A glutamate on one strand of the target, a subtilisin inhibitor-like protein from Allokutzneria, lay where two loops of a designed nanobody met its surface. All structures and outcomes described here came from computation, not from experiment.

The target sequence was: MTTPRALFTATVAAVAAATVLSAPATAADKDTTLELMLVHGDQVRRTTLTCQPHGGTHPDAVAACADLQQAQGNFAKLPGVKDKTCTMEYNPVDAKAMGTWRGVPVEFNRHFGNPCTLNAETGPVFRF

The starting nanobody was: QVQLQESGGGLVQPGGSLRLSCAASGFTISDYAMNWVRQAPGEGREWVSSILKMGGRIYYADSVKGRFTIARDNVKNTLYLLMDSLKSDDTAVYYCARTEPGVLALADEGISWGQGTQVTVSS

Residues are numbered sequentially along each chain, not by an antibody scheme. That glutamate, target Glu107, formed hydrogen bonds with the binder's backbone at Lys53 and Met54 in CDR2 and at Gly102 in CDR3. Nearby, target Met98 met binder Leu52, Met54 and Arg57, while target Pro105 lay against binder Trp47, Ser50 and Tyr59. Salt bridges joined binder Arg57 to target Glu35 and binder Glu109 to target Lys77. Each trial edited the best binder so far, called the parent sequence, and was judged against it.

## Trial 1: CDR2 and CDR3

After Leu52→Thr + Glu109→Ala, the binder showed a large loss in predicted affinity. Leu52 had rested against target Met98 and Glu107, and Glu109 had paired with target Lys77. The variant could not be placed reliably on the target. Shrinking a hydrophobic side chain and removing a charge could each have contributed.

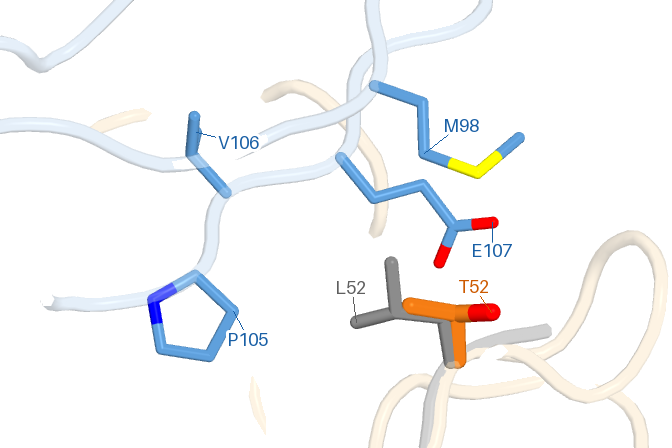
Leu52→Thr, overlaid on the parent pose near target Met98, Pro105 and Glu107, with the old side chain gray, the new one orange and target residues blue. Each close-up shows one of several predicted models, with close polar atoms joined by dashes; the text follows the consensus of the predictions, so the two can differ.

## Trial 2: CDR2

Predicted binding with Met54→Ile worsened. Methionine had reached across target Lys96, Met98, Glu107 and Asn109. Isoleucine kept the backbone hydrogen bond to Glu107 but lay against only Met98 and Glu107, which suggested that a shorter, branched side chain could not span these strands.

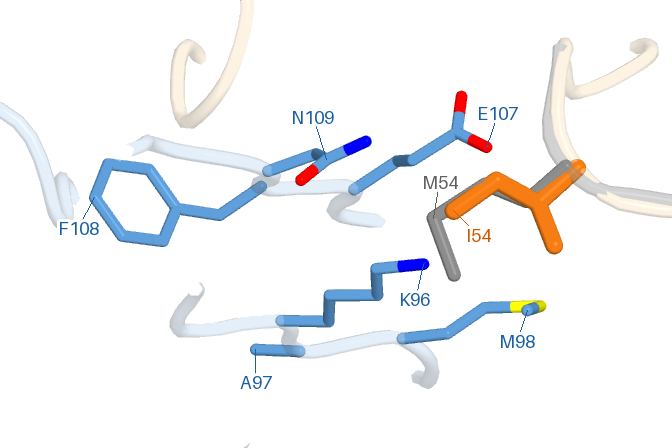
Met54→Ile beside target Lys96, Met98, Glu107 and Asn109.

## Trial 3: CDR2 and CDR3

When the binder carried Leu52→Lys + Val103→Leu, its modelled affinity fell sharply. Leu52 had contacted target Met98 and Glu107, whereas Val103 had only grazed target Asn74 and Val106. No dependable complex emerged. Burying a lysine may have been costly despite the nearby glutamate, but the two edits could not be separated.

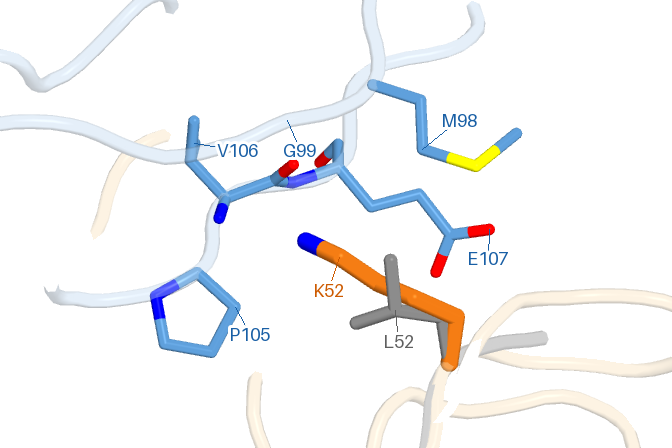
Leu52→Lys, overlaid on the parent pose near target Met98, Pro105 and Glu107.

## Trial 4: CDR3

The next edit, Leu104→Arg, was predicted to hurt binding. The binder's leucine had sat in a nonpolar patch formed by target Gly73, Trp101, Val104 and Val106. Arginine retained Trp101 and Val106 and added a hydrogen bond to the backbone of target Gln72. That bond apparently did not repay the poorer hydrophobic fit.

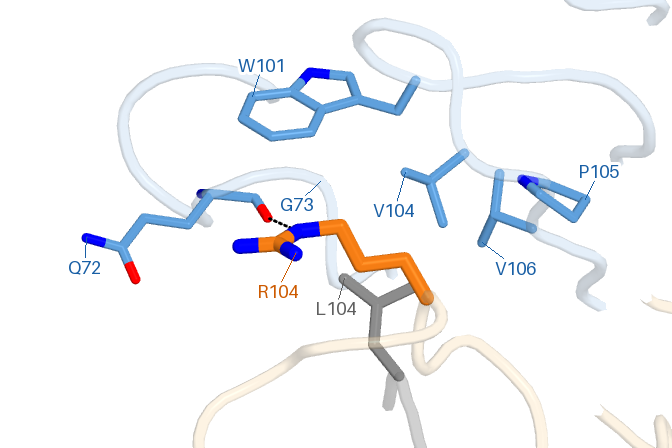
Leu104→Arg among target Gln72, Gly73, Trp101, Val104 and Val106.

## Trial 5: CDR2 and CDR3

Computed binding strength for Ser50→Arg + Val103→His was far lower than for the parent sequence. Ser50 had fitted against target Pro105, and Val103 had lightly brushed target Asn74 and Val106. The variant's position on the target was uncertain. Arginine may have been too large for the serine's space, although histidine could also have been responsible.

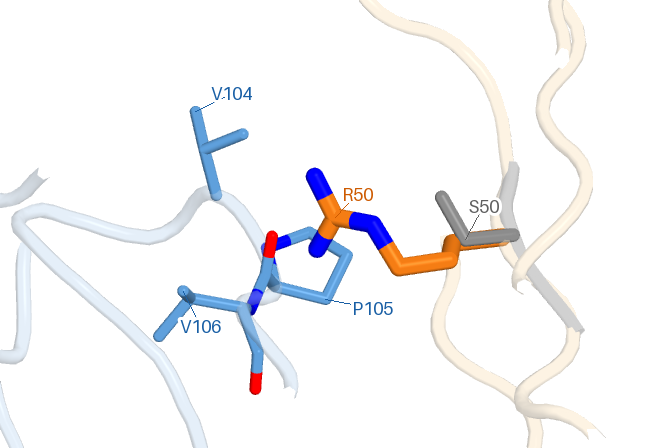
Ser50→Arg, overlaid on the parent pose near target Val104, Pro105 and Val106.

## Trial 6: CDR2

Gly55→Leu was judged beneficial to predicted binding and was carried forward. Glycine had made no lasting contact, whereas leucine settled against target Met98, plausibly extending the hydrophobic cover over that side chain. Binder Ala33, in CDR1, also came into contact with target Glu107.

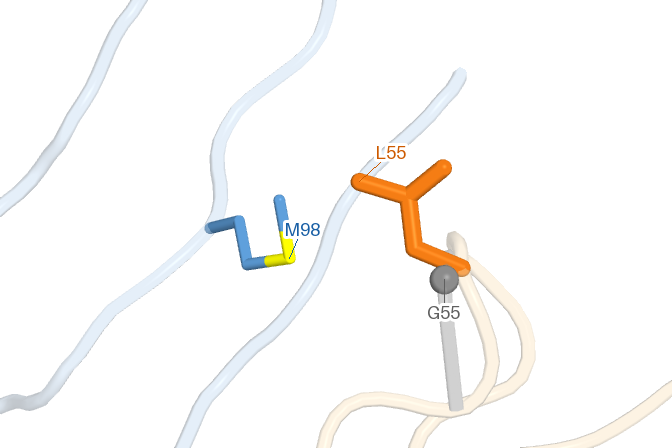
Gly55→Leu beside target Met98.

## Trial 7: CDR2 and CDR3

After Lys53→Ala + Ala105→Val, the binder gained predicted affinity, and both edits entered the parent sequence. Position 53 kept its backbone hydrogen bond to target Glu107, which therefore did not need the lysine side chain. Position 105 only skimmed target Val104, before and after. These contacts neither explained the gain nor assigned it to one edit.

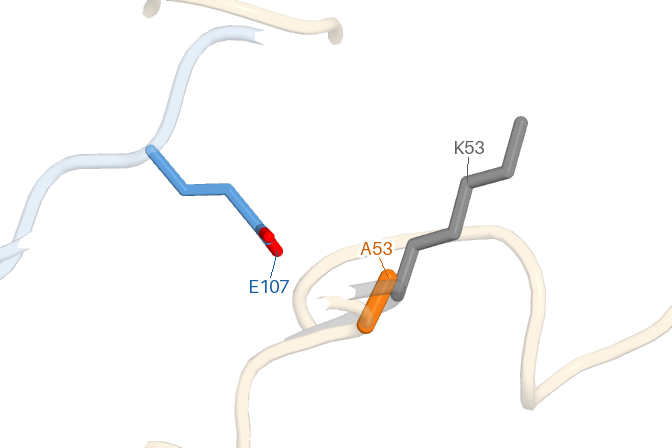
Lys53→Ala beside target Glu107.

## Trial 8: CDR2

Modelled binding with Tyr59→Asn worsened greatly. Tyrosine had covered target Gly99, Thr100 and Pro105, but asparagine reached only Pro105, and the binder shifted. Binder Leu52 moved from target Met98 to Pro105, and binder Gly102 and Leu104 gained backbone hydrogen bonds to target Ala76 and Asn74, respectively. Meanwhile, binder Ser50 lost target Pro105, and binder Arg57 lost its salt bridge to target Glu35. The broad aromatic ring thus seemed to help set the binder's orientation.

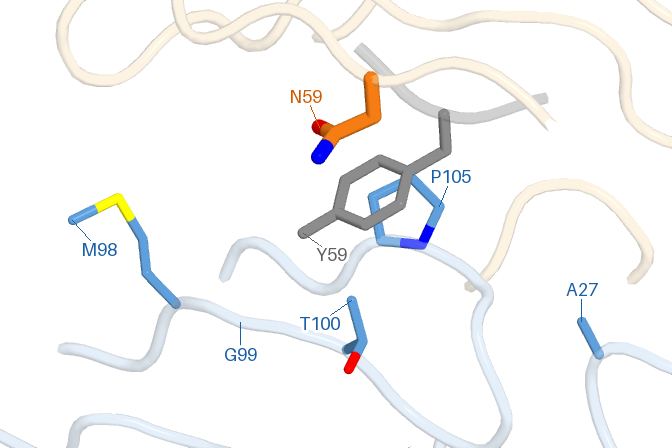
Tyr59→Asn near target Met98, Gly99, Thr100 and Pro105.

## Trial 9: CDR2

When the binder carried Met54→Val + Arg57→Asn, its expected affinity dropped steeply. Met54 had spanned target Lys96, Met98 and Glu107, while Arg57 had paired with target Glu35 and leaned on Met98. No reliable binding mode was found, perhaps because the edits removed both reach and charge from the same loop.

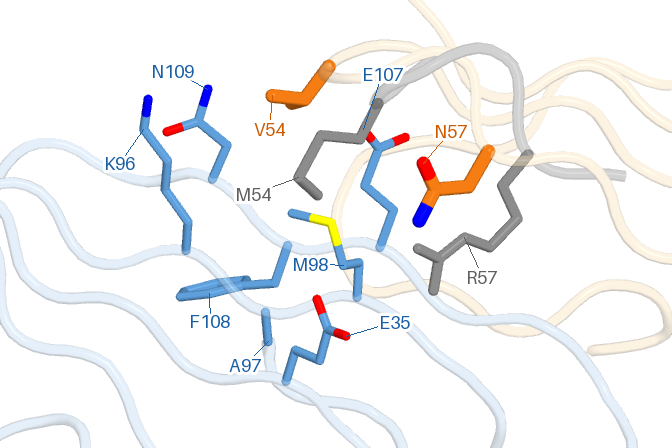
Met54→Val + Arg57→Asn near target Glu35, Lys96, Met98 and Glu107.

## Trial 10: CDR2 and CDR3

The pair Ala53→Arg + Gly102→Met was predicted to hurt binding severely. Both positions had bound through their backbones, Ala53 to target Glu107 and Gly102 to the main chain of target Phe75 and Glu107. The variant could not be positioned with confidence. So close an approach between backbones probably left little room for a side chain at 102, though the arginine may have mattered too.

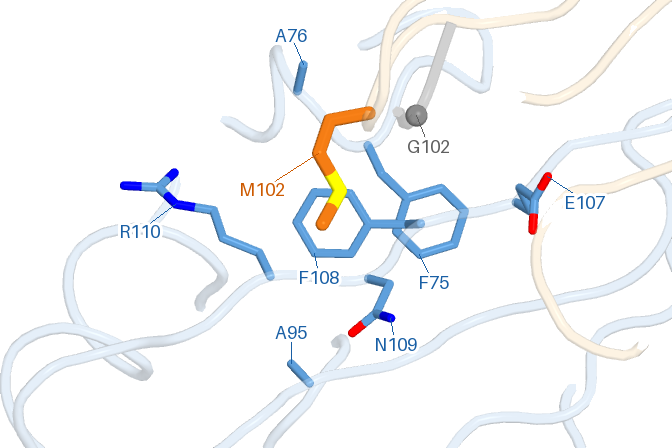
Gly102→Met, overlaid on the parent pose near target Phe75, Ala76, Glu107 and Phe108.

## Trial 11: CDR2

Predicted binding strength for Ala53→Gly was far below that of the parent sequence. The backbone hydrogen bond to target Glu107 survived, and binder Met54 even regained contact with target Asn109, so the contacts did not account for the loss. One possibility was that glycine made the loop too flexible.

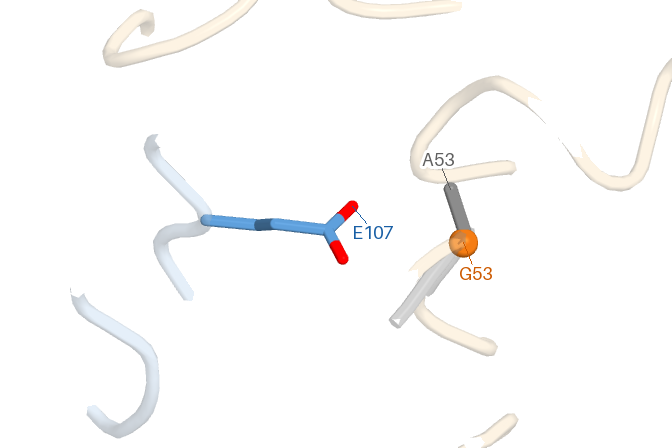
Ala53→Gly beside target Glu107.

## Trial 12: CDR1 and CDR2

Ile29→Leu + Leu55→Gly proved essentially inconsequential for computed binding, and the parent sequence was retained. Position 29 had no persistent target contact with either residue, while glycine at 55 gave up the contact with target Met98. Either Leu55 mattered less in this background than when it was introduced, or Leu29 offset its removal.

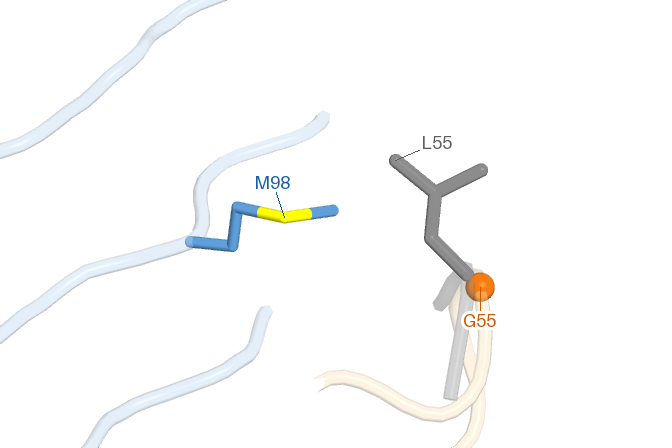
Leu55→Gly beside target Met98.

## Trial 13: CDR1 and CDR2

After Ile29→Phe + Ile58→Thr, the binder showed a gain in modelled affinity, and both edits were kept. Neither position engaged the target consistently before or after, and binder Leu52 lost its contact with target Met98. The contacts therefore offered no explanation, although either edit might have altered how the loops were supported.

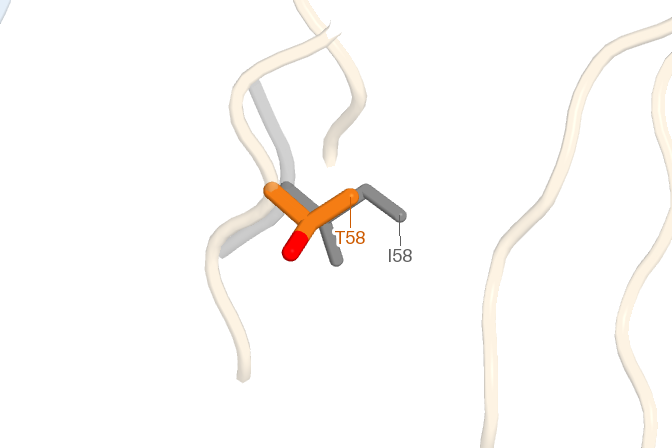
Ile58→Thr, with no target residue close enough to be drawn.

## Trial 14: CDR2

Predicted binding with Met54→Val worsened greatly. Valine kept target Met98 and Glu107, including the backbone hydrogen bond, but no longer reached target Lys96. Binder Leu55 also lost contact with Met98. As with isoleucine, a β-branched residue seemed a poor substitute for the long, flexible methionine.

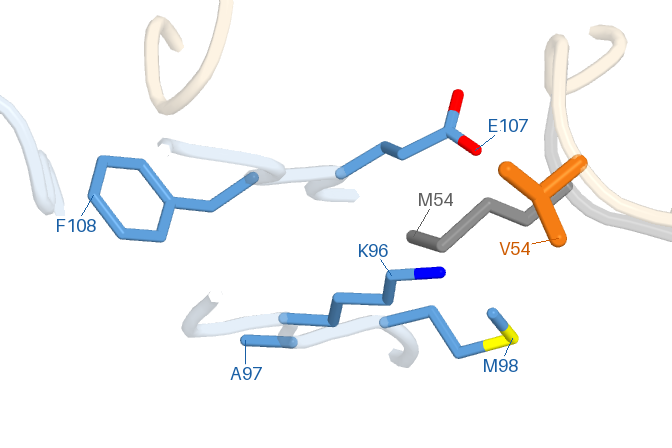
Met54→Val beside target Lys96, Met98 and Glu107.

## Trial 15: CDR1 and CDR2

When the binder carried Ala33→Lys + Ser50→Leu, its computed affinity fell a long way. Ala33 had made glancing contact with target Glu107, and Ser50 had adjoined target Pro105. No trustworthy arrangement of the complex was obtained. Crowding at position 50 would fit both this result and the earlier arginine variant, but neither had changed that position alone.

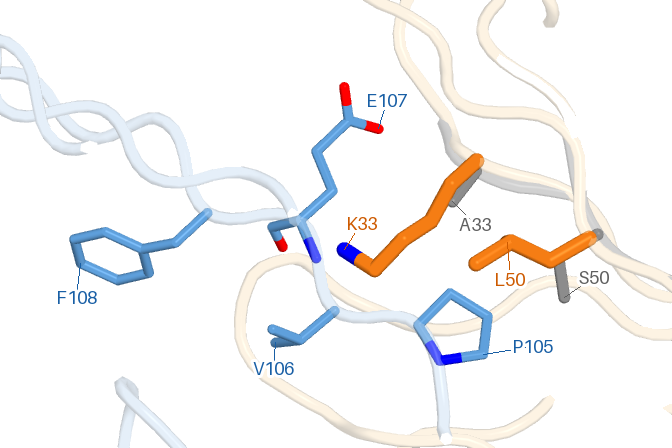
Ala33→Lys + Ser50→Leu, overlaid on the parent pose near target Pro105, Val106 and Glu107.

## Trial 16: CDR2 and CDR3

The combination Tyr59→Asn + Gly102→Lys was expected to hurt binding badly. It replaced both the ring over target Gly99, Thr100 and Pro105 and the glycine bonded to target Phe75 and Glu107, leaving the binder's placement unresolved. Because Tyr59→Asn had been very damaging alone, the lysine's share could not be established.

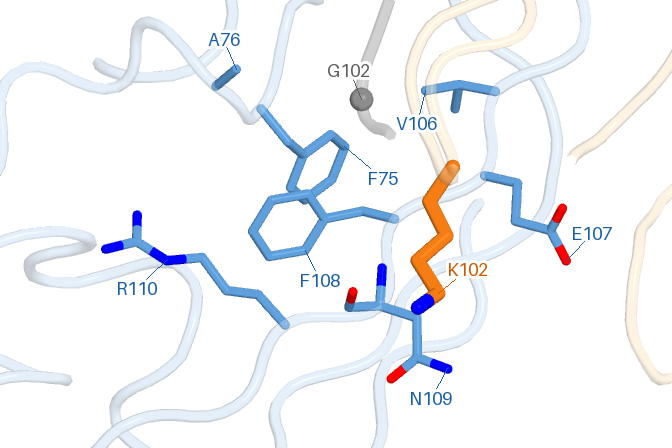
Gly102→Lys, overlaid on the parent pose near target Phe75, Ala76, Glu107 and Phe108.

## Trial 17: CDR3

Modelled binding strength for Glu109→Tyr was lower than for the parent sequence. Tyrosine lay against target Lys77 but could not reproduce the glutamate's salt bridge. The binder shifted, and its Leu104 gained both packing and a backbone hydrogen bond with target Asn74. Charge pairing appeared to be worth more than these replacements.

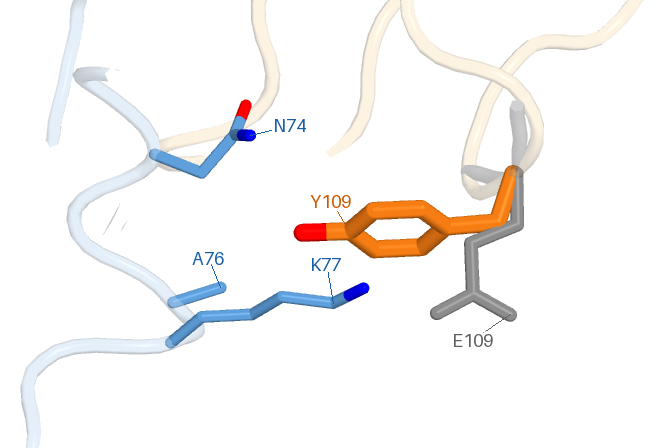
Glu109→Tyr near target Asn74, Ala76 and Lys77, with the parent binder overlaid on the new pose.

## Trial 18: CDR2

Leu52→Trp was judged strongly detrimental to predicted binding. Leucine had rested against target Glu107, and with tryptophan no convincing complex was obtained. The indole ring was probably too bulky for a position so near the backbone hydrogen bonds of CDR2.

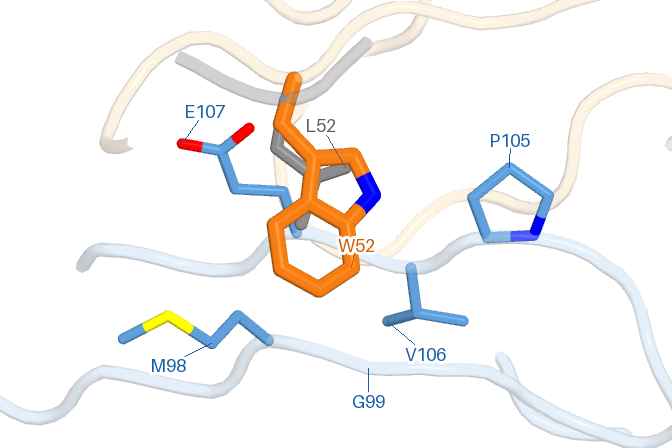
Leu52→Trp near target Met98, Pro105 and Glu107.

## The resulting design

The best design came from trial 13 and carried Ile29→Phe + Lys53→Ala + Gly55→Leu + Ile58→Thr + Ala105→Val. Its predicted binding was far better than that of the starting nanobody, and its interface was modelled with confidence.

Its sequence was: QVQLQESGGGLVQPGGSLRLSCAASGFTFSDYAMNWVRQAPGEGREWVSSILAMLGRTYYADSVKGRFTIARDNVKNTLYLLMDSLKSDDTAVYYCARTEPGVLVLADEGISWGQGTQVTVSS

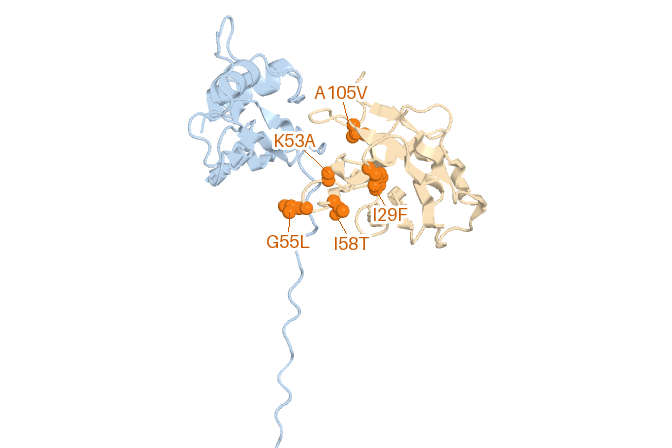
The whole final complex, with the target pale blue, the binder pale orange and side chains that differ from the start shown as orange spheres.

The predictions favored a binder that held target Glu107 through its backbone at positions 53, 54 and 102, with Gly102 also bonded to target Phe75. Around this core, they favored a long, unbranched methionine at 54 reaching target Lys96 and Met98, a medium-sized leucine at 52, and a leucine at 104 in the nonpolar patch around target Trp101. An aromatic tyrosine at 59 covered target Pro105 together with binder Trp47 and Ser50. Binder Arg57 and Glu109 supplied charges complementary to target Glu35 and Lys77, although only Glu109 was edited alone. Alanine suited position 53, and leucine at 55 added contact with target Met98, with a benefit that may have depended on background.

The predictions disfavored β-branched residues at 54, glycine at 53, tryptophan at 52, arginine at 104, and loss of the ring at 59 or the charge at 109. Larger side chains at 50 and 102 also appeared best avoided, though that evidence came only from paired edits.